The target is a universal stress protein from Actinomycetes, a member of a family associated with the response to environmental stress.

Target sequence: MSTTAKPVLVGIDGSPTSFEAVRWAAREASHRSAPLRLVHADVSALGYVPDTLGTATPDSTNETAREFVSDWLRDAREIASAAAPELVVETVVRTGSARTVLLDESTTARLVVVGSRGLGSFSGVVLGSVAIALTHHGQCPVAVIREPDEGAEREDLPVVVGVDGSGPGELALRWAFDMASARSAELVAVHAWHDLVVGELWTRAQADETWESVRADEQRLLAEVLAGWREDYPDVTVHELVGYGKPARLLLDQANSARLVVVGARGRGGLAGLLLGSTSQTLLHHAPCPVVVAR

Its binding site includes a largely nonpolar helical face (T61, T64, A65, F68, W72), a strand carrying H40 and D42, and the charged residues D13 and R99. Loops around L53 and L119 and a helical stretch at S129 and I132 complete the surface. The binder is a helical miniprotein of 86 residues.

Starting binder: GREELREEFDRVDYIQQVFYDALKRVFRDDPEALRELERVHALLADVERNLDAGDRFDPARAYRKLRIAAEKLARLYAEYERRKAQ

The predicted pose of the binder on its target:
Amino acid sequence: MSTTAKPVLVGIDGSPTSFEAVRWAAREASHRSAPLRLVHADVSALGYVPDTLGTATPDSTNETAREFVSDWLRDAREIASAAAPELVVETVVRTGSARTVLLDESTTARLVVVGSRGLGSFSGVVLGSVAIALTHHGQCPVAVIREPDEGAEREDLPVVVGVDGSGPGELALRWAFDMASARSAELVAVHAWHDLVVGELWTRAQADETWESVRADEQRLLAEVLAGWREDYPDVTVHELVGYGKPARLLLDQANSARLVVVGARGRGGLAGLLLGSTSQTLLHHAPCPVVVAR
Amino acid sequence: GREELREEFDRVDYIQQVFYDALKRVFRDDPEALRELERVHALLADVERNLDAGDRFDPARAYRKLRIAAEKLARLYAEYERRKAQ
Repeated sequence: MSTTAKPVLVGIDGSPTSFEAVRWAAREASHRSAPLRLVHADVSALGYVPDTLGTATPDSTNETAREFVSDWLRDAREIASAAAPELVVETVVRTGSARTVLLDESTTARLVVVGSRGLGSFSGVVLGSVAIALTHHGQCPVAVIREPDEGAEREDLPVVVGVDGSGPGELALRWAFDMASARSAELVAVHAWHDLVVGELWTRAQADETWESVRADEQRLLAEVLAGWREDYPDVTVHELVGYGKPARLLLDQANSARLVVVGARGRGGLAGLLLGSTSQTLLHHAPCPVVVAR
Repeated sequence: GREELREEFDRVDYIQQVFYDALKRVFRDDPEALRELERVHALLADVERNLDAGDRFDPARAYRKLRIAAEKLARLYAEYERRKAQ
């Protein structure tokens, strides 16, 4: 049992997106020289709460279910081995709901990787309940992997990161630079200056000269935020993009040509009180590439 | 209460999740069975939304839909087992 290196954790539920999550996580774990931990949450072993429905599950189904899960875990290990042959891979089945198990595992993981949808989701579901729970309440960064792209050509595309100058935004920058460096990818740092709810800055932005002055100030802010990161990651080519509007729209435009997008989650203090900002929610629902929520 | 209903939902949803691909494969040429599987998914989605509705949680409606989903799933599983035995 490795107790000195936090693993990259993957939730396995047999869905195509969970297998893509394994492939992605194995590459990430390999880049970080971290172990990979494959976790399946087994609800069938939940204890002695009476089944009030009486007909929900035949008593004989547990053995068959265990066989399917065993096949999933074998397939997941094969995918991980193909993606990163020298990787240390652990496989664990834990009793409990996927939500409960993966939230608990997030307290000791470097990164939790999950598919956007689970097995059995009908076509109207964009983001499954486990991914929602982890991105809102997880205790480490969470990567959400979407449907497998057949012959996807994203390996040549940049890492995109949203920059807003906040503490969670600083964590997003660290992850984005690490991921870009590890992948020899370029980085696009996106800063939105957006509608102020009310105030003199909004009315000043209506004038052409004031508009360009605000844009220049926001460009300078972005450059200042990035300066230390450029020094720490001289191998990463950084492209700065400053735009007017809501951060989510600008980031989605870039996500169409991105290898992955990194954003911070908004914090409210306290472990259980973390909320996910509207930018991250929009990206999780609409981005066509992996989304990493840093916290 | 809500906790007990959540636990039963988790159990039914887990069985649906684990058997989904197997049921689809066995019933690939049986449109009626596939429609029933889709109804199980829709019912479970409704129950989950209800459980997550905060003050708008309607336990009677959620419980009724969960029971219907569980009964449909049990029948699909029984037919699946019958076809495997052949």

All structures and effects described here come from prediction, not measurement. Each variant is compared with the parent sequence, meaning the best design so far, and mutations are always in the binder.

We begin with E71Y and Y77Q, both in helix 3, which our calculations indicate strongly disfavor complex formation. In the parent, Y77 rests against target T61, while E71 only grazes target T55. The variant cannot be placed reliably on the target. Losing the ring at position 77 is a plausible cause, but the two mutations cannot be separated.

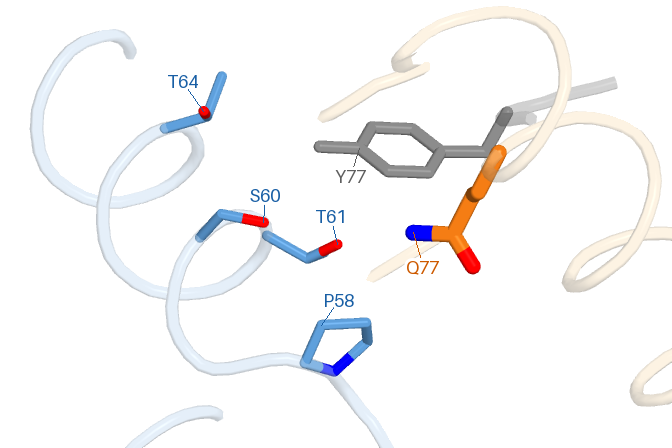
Y77Q near target P58, S60, T61 and T64, with the old side chain in gray, the new one in orange and the target residues in blue. Throughout, dashed lines are the polar contacts of just the one model drawn; the description keeps to bonds found in a majority of the models.

The predicted effect of E7K and R11E, in helix 1, is detrimental to binding. Position 7 has no stable partner before or after. R11 skims target V43, L46 and T57, whereas E11 lies against target P50. Elsewhere, the binder loses contacts with target A65 and F122 and meets target L53 through different residues, so the two charge reversals may disturb the fit indirectly.

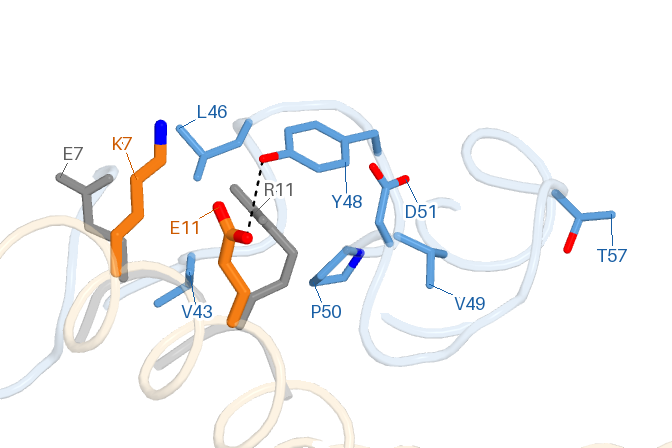
R11E and E7K, with target V43, L46, Y48, P50, D51 and T57.

For R11N, H41Y and A70K, one in each helix, the computed binding verdict is about steady. N11 meets target Y48, Y41 extends the histidine's contact with target G120 to S121, and K70 gives up a marginal touch on target L53 and T55. The binder shifts, bringing its I15 onto target V49, T52 and L53 while drawing its F19 off target T61 and T64. These gains and losses may cancel, and the parent is retained.

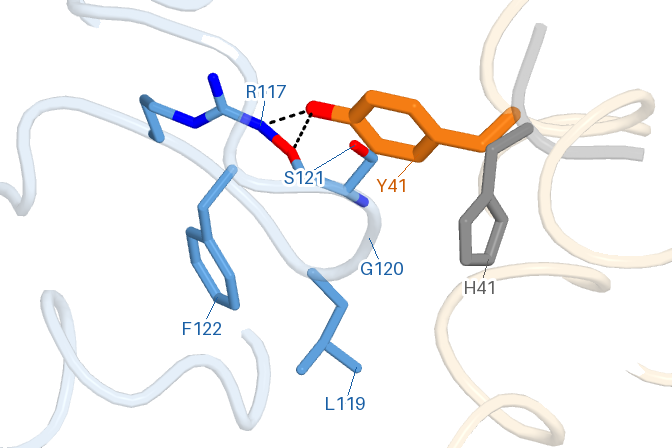
H41Y beside target L119, G120, S121 and F122.

Against the parent sequence, I15F and Q16F in helix 1 are predicted to make a better binder. I15 originally contacts target T57, and Q16 target G120, yet the new rings only brush target T61 and L119, respectively. The binder settles differently, with its R6, V12 and Q17 now against target R99, Y48 and D13, and gives up some contact with target F122 and L53. The benefit may come from this repositioning more than from the rings' own contacts. Both mutations are carried forward.

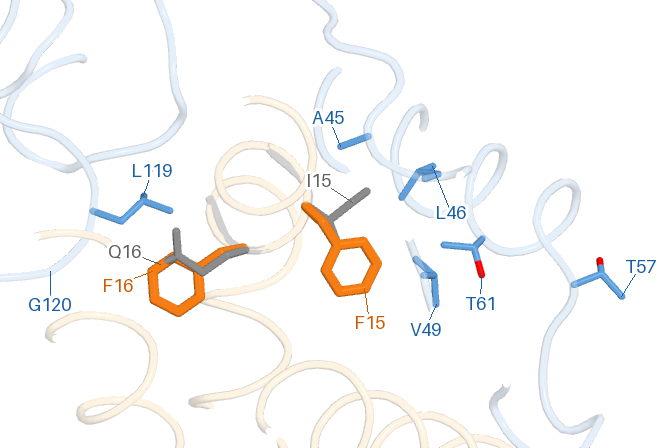
I15F and Q16F, with target V49, T57, T61, L119 and G120.

When introduced into this new parent, Y14H and Q17K are expected to impair binding severely. Y14, in helix 1, hydrogen bonds to target H40 and D42 and leans on target V43, while Q17 lies against target D13 and L119. No dependable model of the variant complex emerges, so contacts cannot tell us which change is responsible.

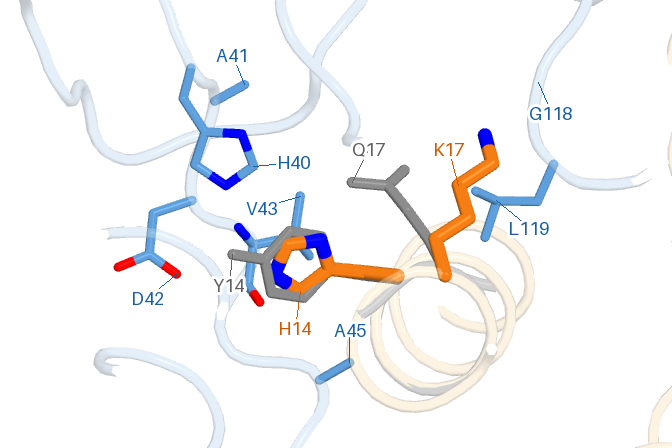
Y14H and Q17K laid onto the parent's pose, with target H40, D42, V43 and L119.

Our calculations indicate that R11H with Q17D strongly disfavors complex formation. R11 has only glancing contact with target V43 and Y48, but Q17 sits directly against target D13. An aspartate there could put two negative charges together. This remains an inference, since the variant's placement is uncertain and position 11 changes too.

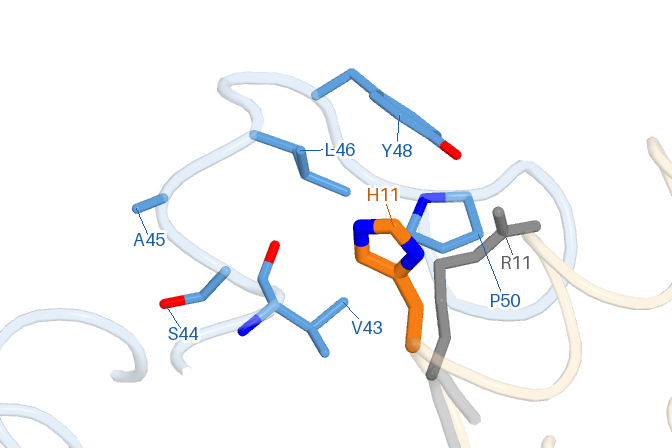
R11H near target V43, L46, Y48 and P50.

The modelled effect of Y14H, together with H41G and A42R in helix 2, is unfavorable for binding. H14 keeps a hydrogen bond to target H40 but trades the one to D42 for the target's A41 backbone. G41 loses the histidine's bond to the backbone of target L119 and most of its contact with target F122, which binder R42 and F16 now reach. The lost hydrogen bonds may matter, though no single mutation can be blamed.

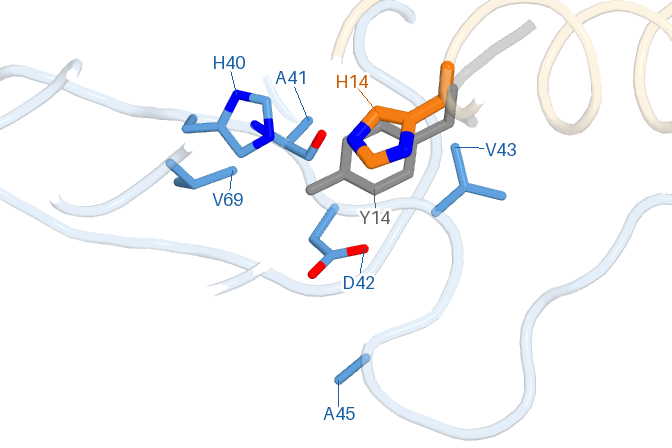
Y14H beside target H40, A41, D42 and V43.

For R6W, Q17K and H41G, the verdict is greatly improved predicted binding. R6 holds a positive charge close to target R99, whereas W6 lays a neutral ring against target R99 and S129. K17 forms a salt bridge with target D13 while staying against target L119. G41 gives up the contacts with target L119 and F122. Relieving a repulsion and adding a charge pair is a reasonable explanation, although the earlier result with Y14H shows that Q17K does not guarantee a gain. All three mutations enter the parent sequence.

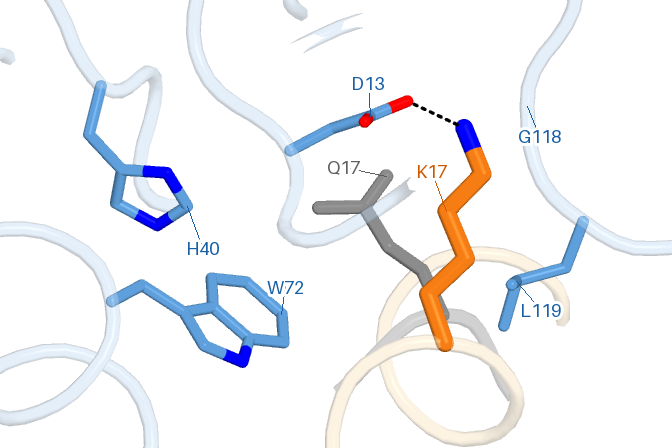
Q17K with target D13, H40, W72, G118 and L119.

Relative to that parent, W6R and Y20H are predicted to give a much poorer binder. Arginine again sits near the like charge of target R99, and position 20 in helix 1 moves from target L119 to G120. Binder D52 gains a salt bridge to target R99, but the bridges from binder D10 to R99 and from binder K17 to target D13 disappear. Binder E48 also loses its bond to the target's S129 backbone. The disturbance appears to spread well beyond the mutated positions.

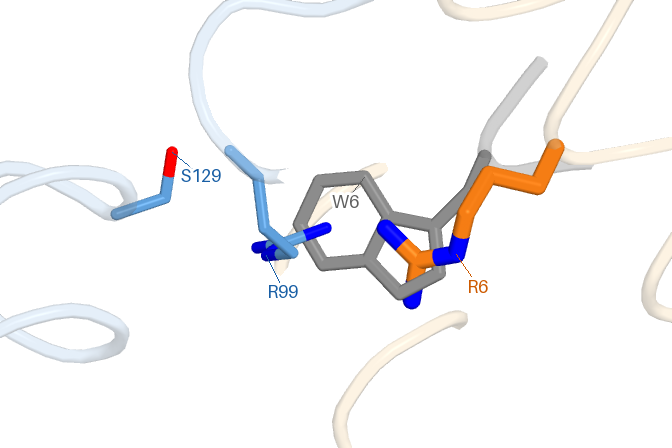
W6R beside target R99 and S129.

When introduced together, W6F and the helix 3 mutations R67K and A74L sharply impair computed binding. F6 still meets target R99 but no longer reaches S129. K67 just touches target T52, where arginine had no lasting contact, and L74 contacts target L53 as alanine did. Binder Y20 picks up target F122. The smaller ring at position 6 may contribute, but these modest changes do not fully explain so large a loss.

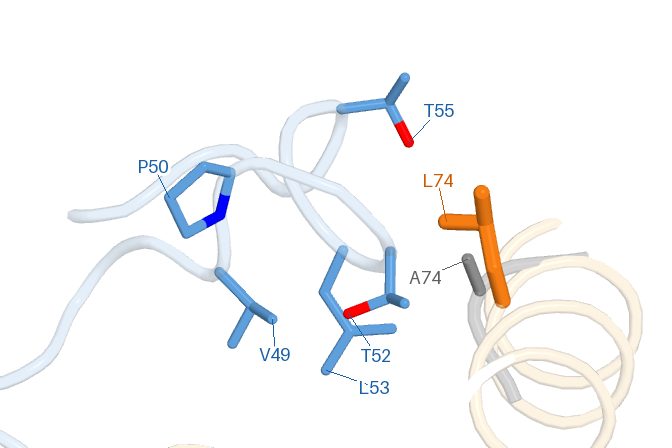
A74L among target V49, P50, T52, L53 and T55.

Our calculations indicate that E38L in helix 2 and R75N in helix 3 are roughly neutral toward complex formation. E38 rests on target F122, which leucine scarcely reaches, and position 75 has no regular partner in either form. Both positions seem peripheral, and neither mutation is kept.

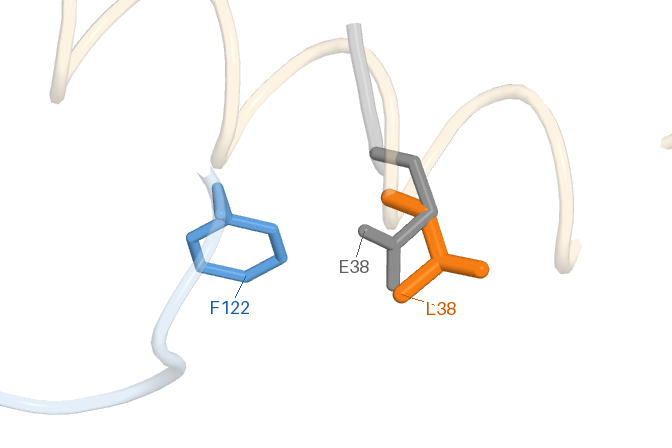
E38L next to target F122.

The predicted effect of W6N and R11S on binding is strongly detrimental. N6 loses the tryptophan's contacts with target R99 and S129, while S11 still meets target Y48 as arginine did. The salt bridges to target R99 and D13 again break, and binder Y20 slips from target L119 to G120. Since asparagine is uncharged, this suggests that position 6 needs a broad packing surface as well as freedom from repulsion.

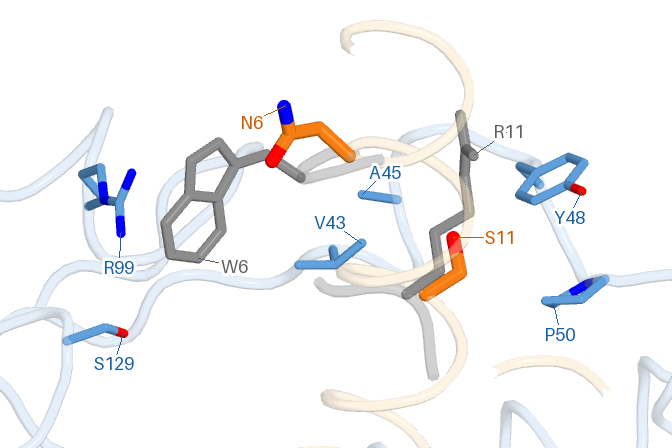
R11S and W6N, with target V43, Y48, R99 and S129.

For R49Q and D52M in helix 2, the computed binding verdict is improved. R49 has no stable partner, whereas Q49 hydrogen bonds to the backbone of target L127. D52 only skirts target S129 and I132, but M52 settles against both and against target G128. A flexible nonpolar side chain probably suits the isoleucine better than a carboxylate does, although either mutation could supply the gain. Both join the parent sequence.

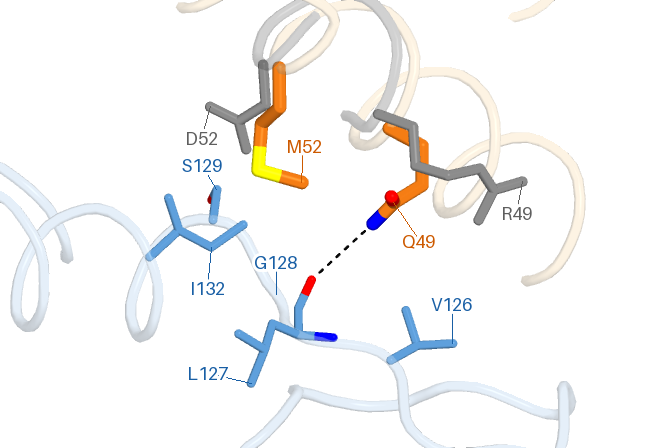
D52M and R49Q, with target L127, G128, S129 and I132.

Against this parent, E7A, Y14H and E38D are predicted to leave binding essentially unchanged. Position 7 remains out of steady contact, and position 38 swaps a faint touch on target S121 for one on F122. H14 again bonds to target H40 and the A41 backbone in place of H40 and D42, while binder K17 adds packing against target D13. Histidine is therefore tolerated here, perhaps because the rest of the interface now offers more support. The parent stays as it is.

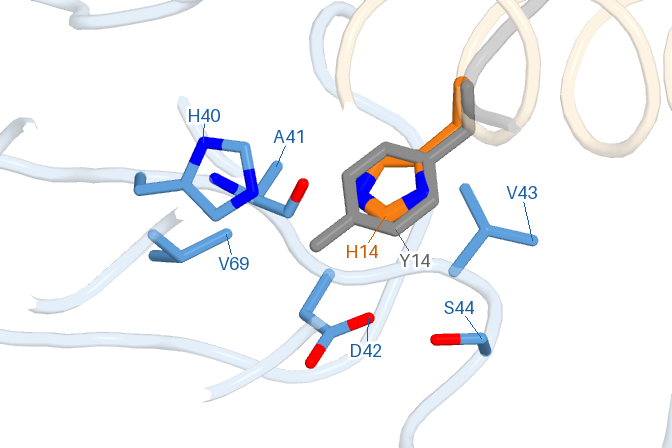
Y14H with target H40, A41, D42, V43 and S44.

When introduced into the binder, D10S in helix 1 and Y80F in helix 3 are expected to impair binding. D10 forms a salt bridge with target R99, while serine merely brushes target V43 and S97. F80 loses the tyrosine's slight contact with target T64 and F68. The missing charge pair is the likelier cause, and a new contact between binder F15 and target P50 apparently does not compensate.

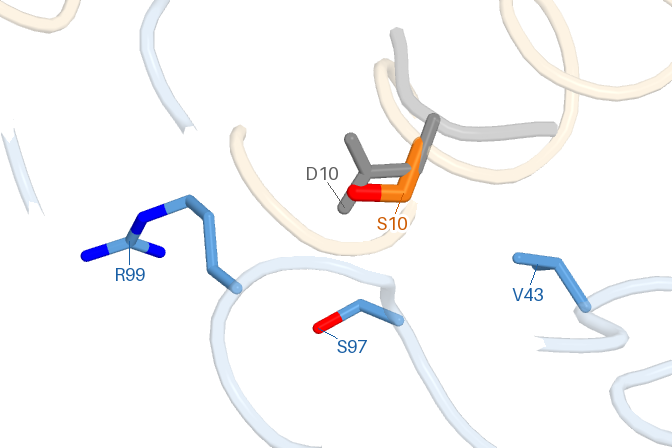
D10S near target V43, S97 and R99.

The best design overall carries R6W, I15F, Q16F, Q17K, H41G, R49Q and D52M. It is predicted to bind far better than the starting design, and its interface is modelled with confidence.

Final binder: GREELWEEFDRVDYFFKVFYDALKRVFRDDPEALRELERVGALLADVEQNLMAGDRFDPARAYRKLRIAAEKLARLYAEYERRKAQ

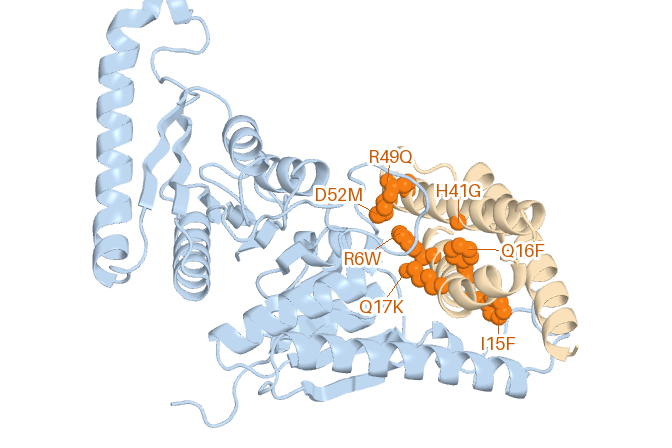
The whole final complex, with the target in pale blue, the binder in pale orange and the side chains that differ from the start as orange spheres.

The predictions favor a binder whose helix 1 carries most of the interface and complements the target's charges. At target R99, they favor tryptophan at binder position 6 and an acidic residue at 10. At target D13, they favor lysine at 17, at least alongside W6 and G41. Position 14 suits a hydrogen-bonding ring facing target H40 and D42, with tyrosine the safer choice and histidine tolerated in one setting. Nonpolar binder residues F15, V18, F19 and A22 cover the target's helical face from T61 to W72, while binder R11 and Y20 meet target Y48 and L119.

From helix 2, the favored arrangement has E48 and Q49 hydrogen bonding to target S129 and the L127 backbone, with methionine at 52 against target I132. Helix 3 contributes Y77 at target T61. Because the mutations come in groups, each single-position preference is an inference. With that caution, the predictions argue against a positive or smaller side chain at binder position 6, an acidic one at 17, and removal of the carboxylate at 10 or the ring at 77.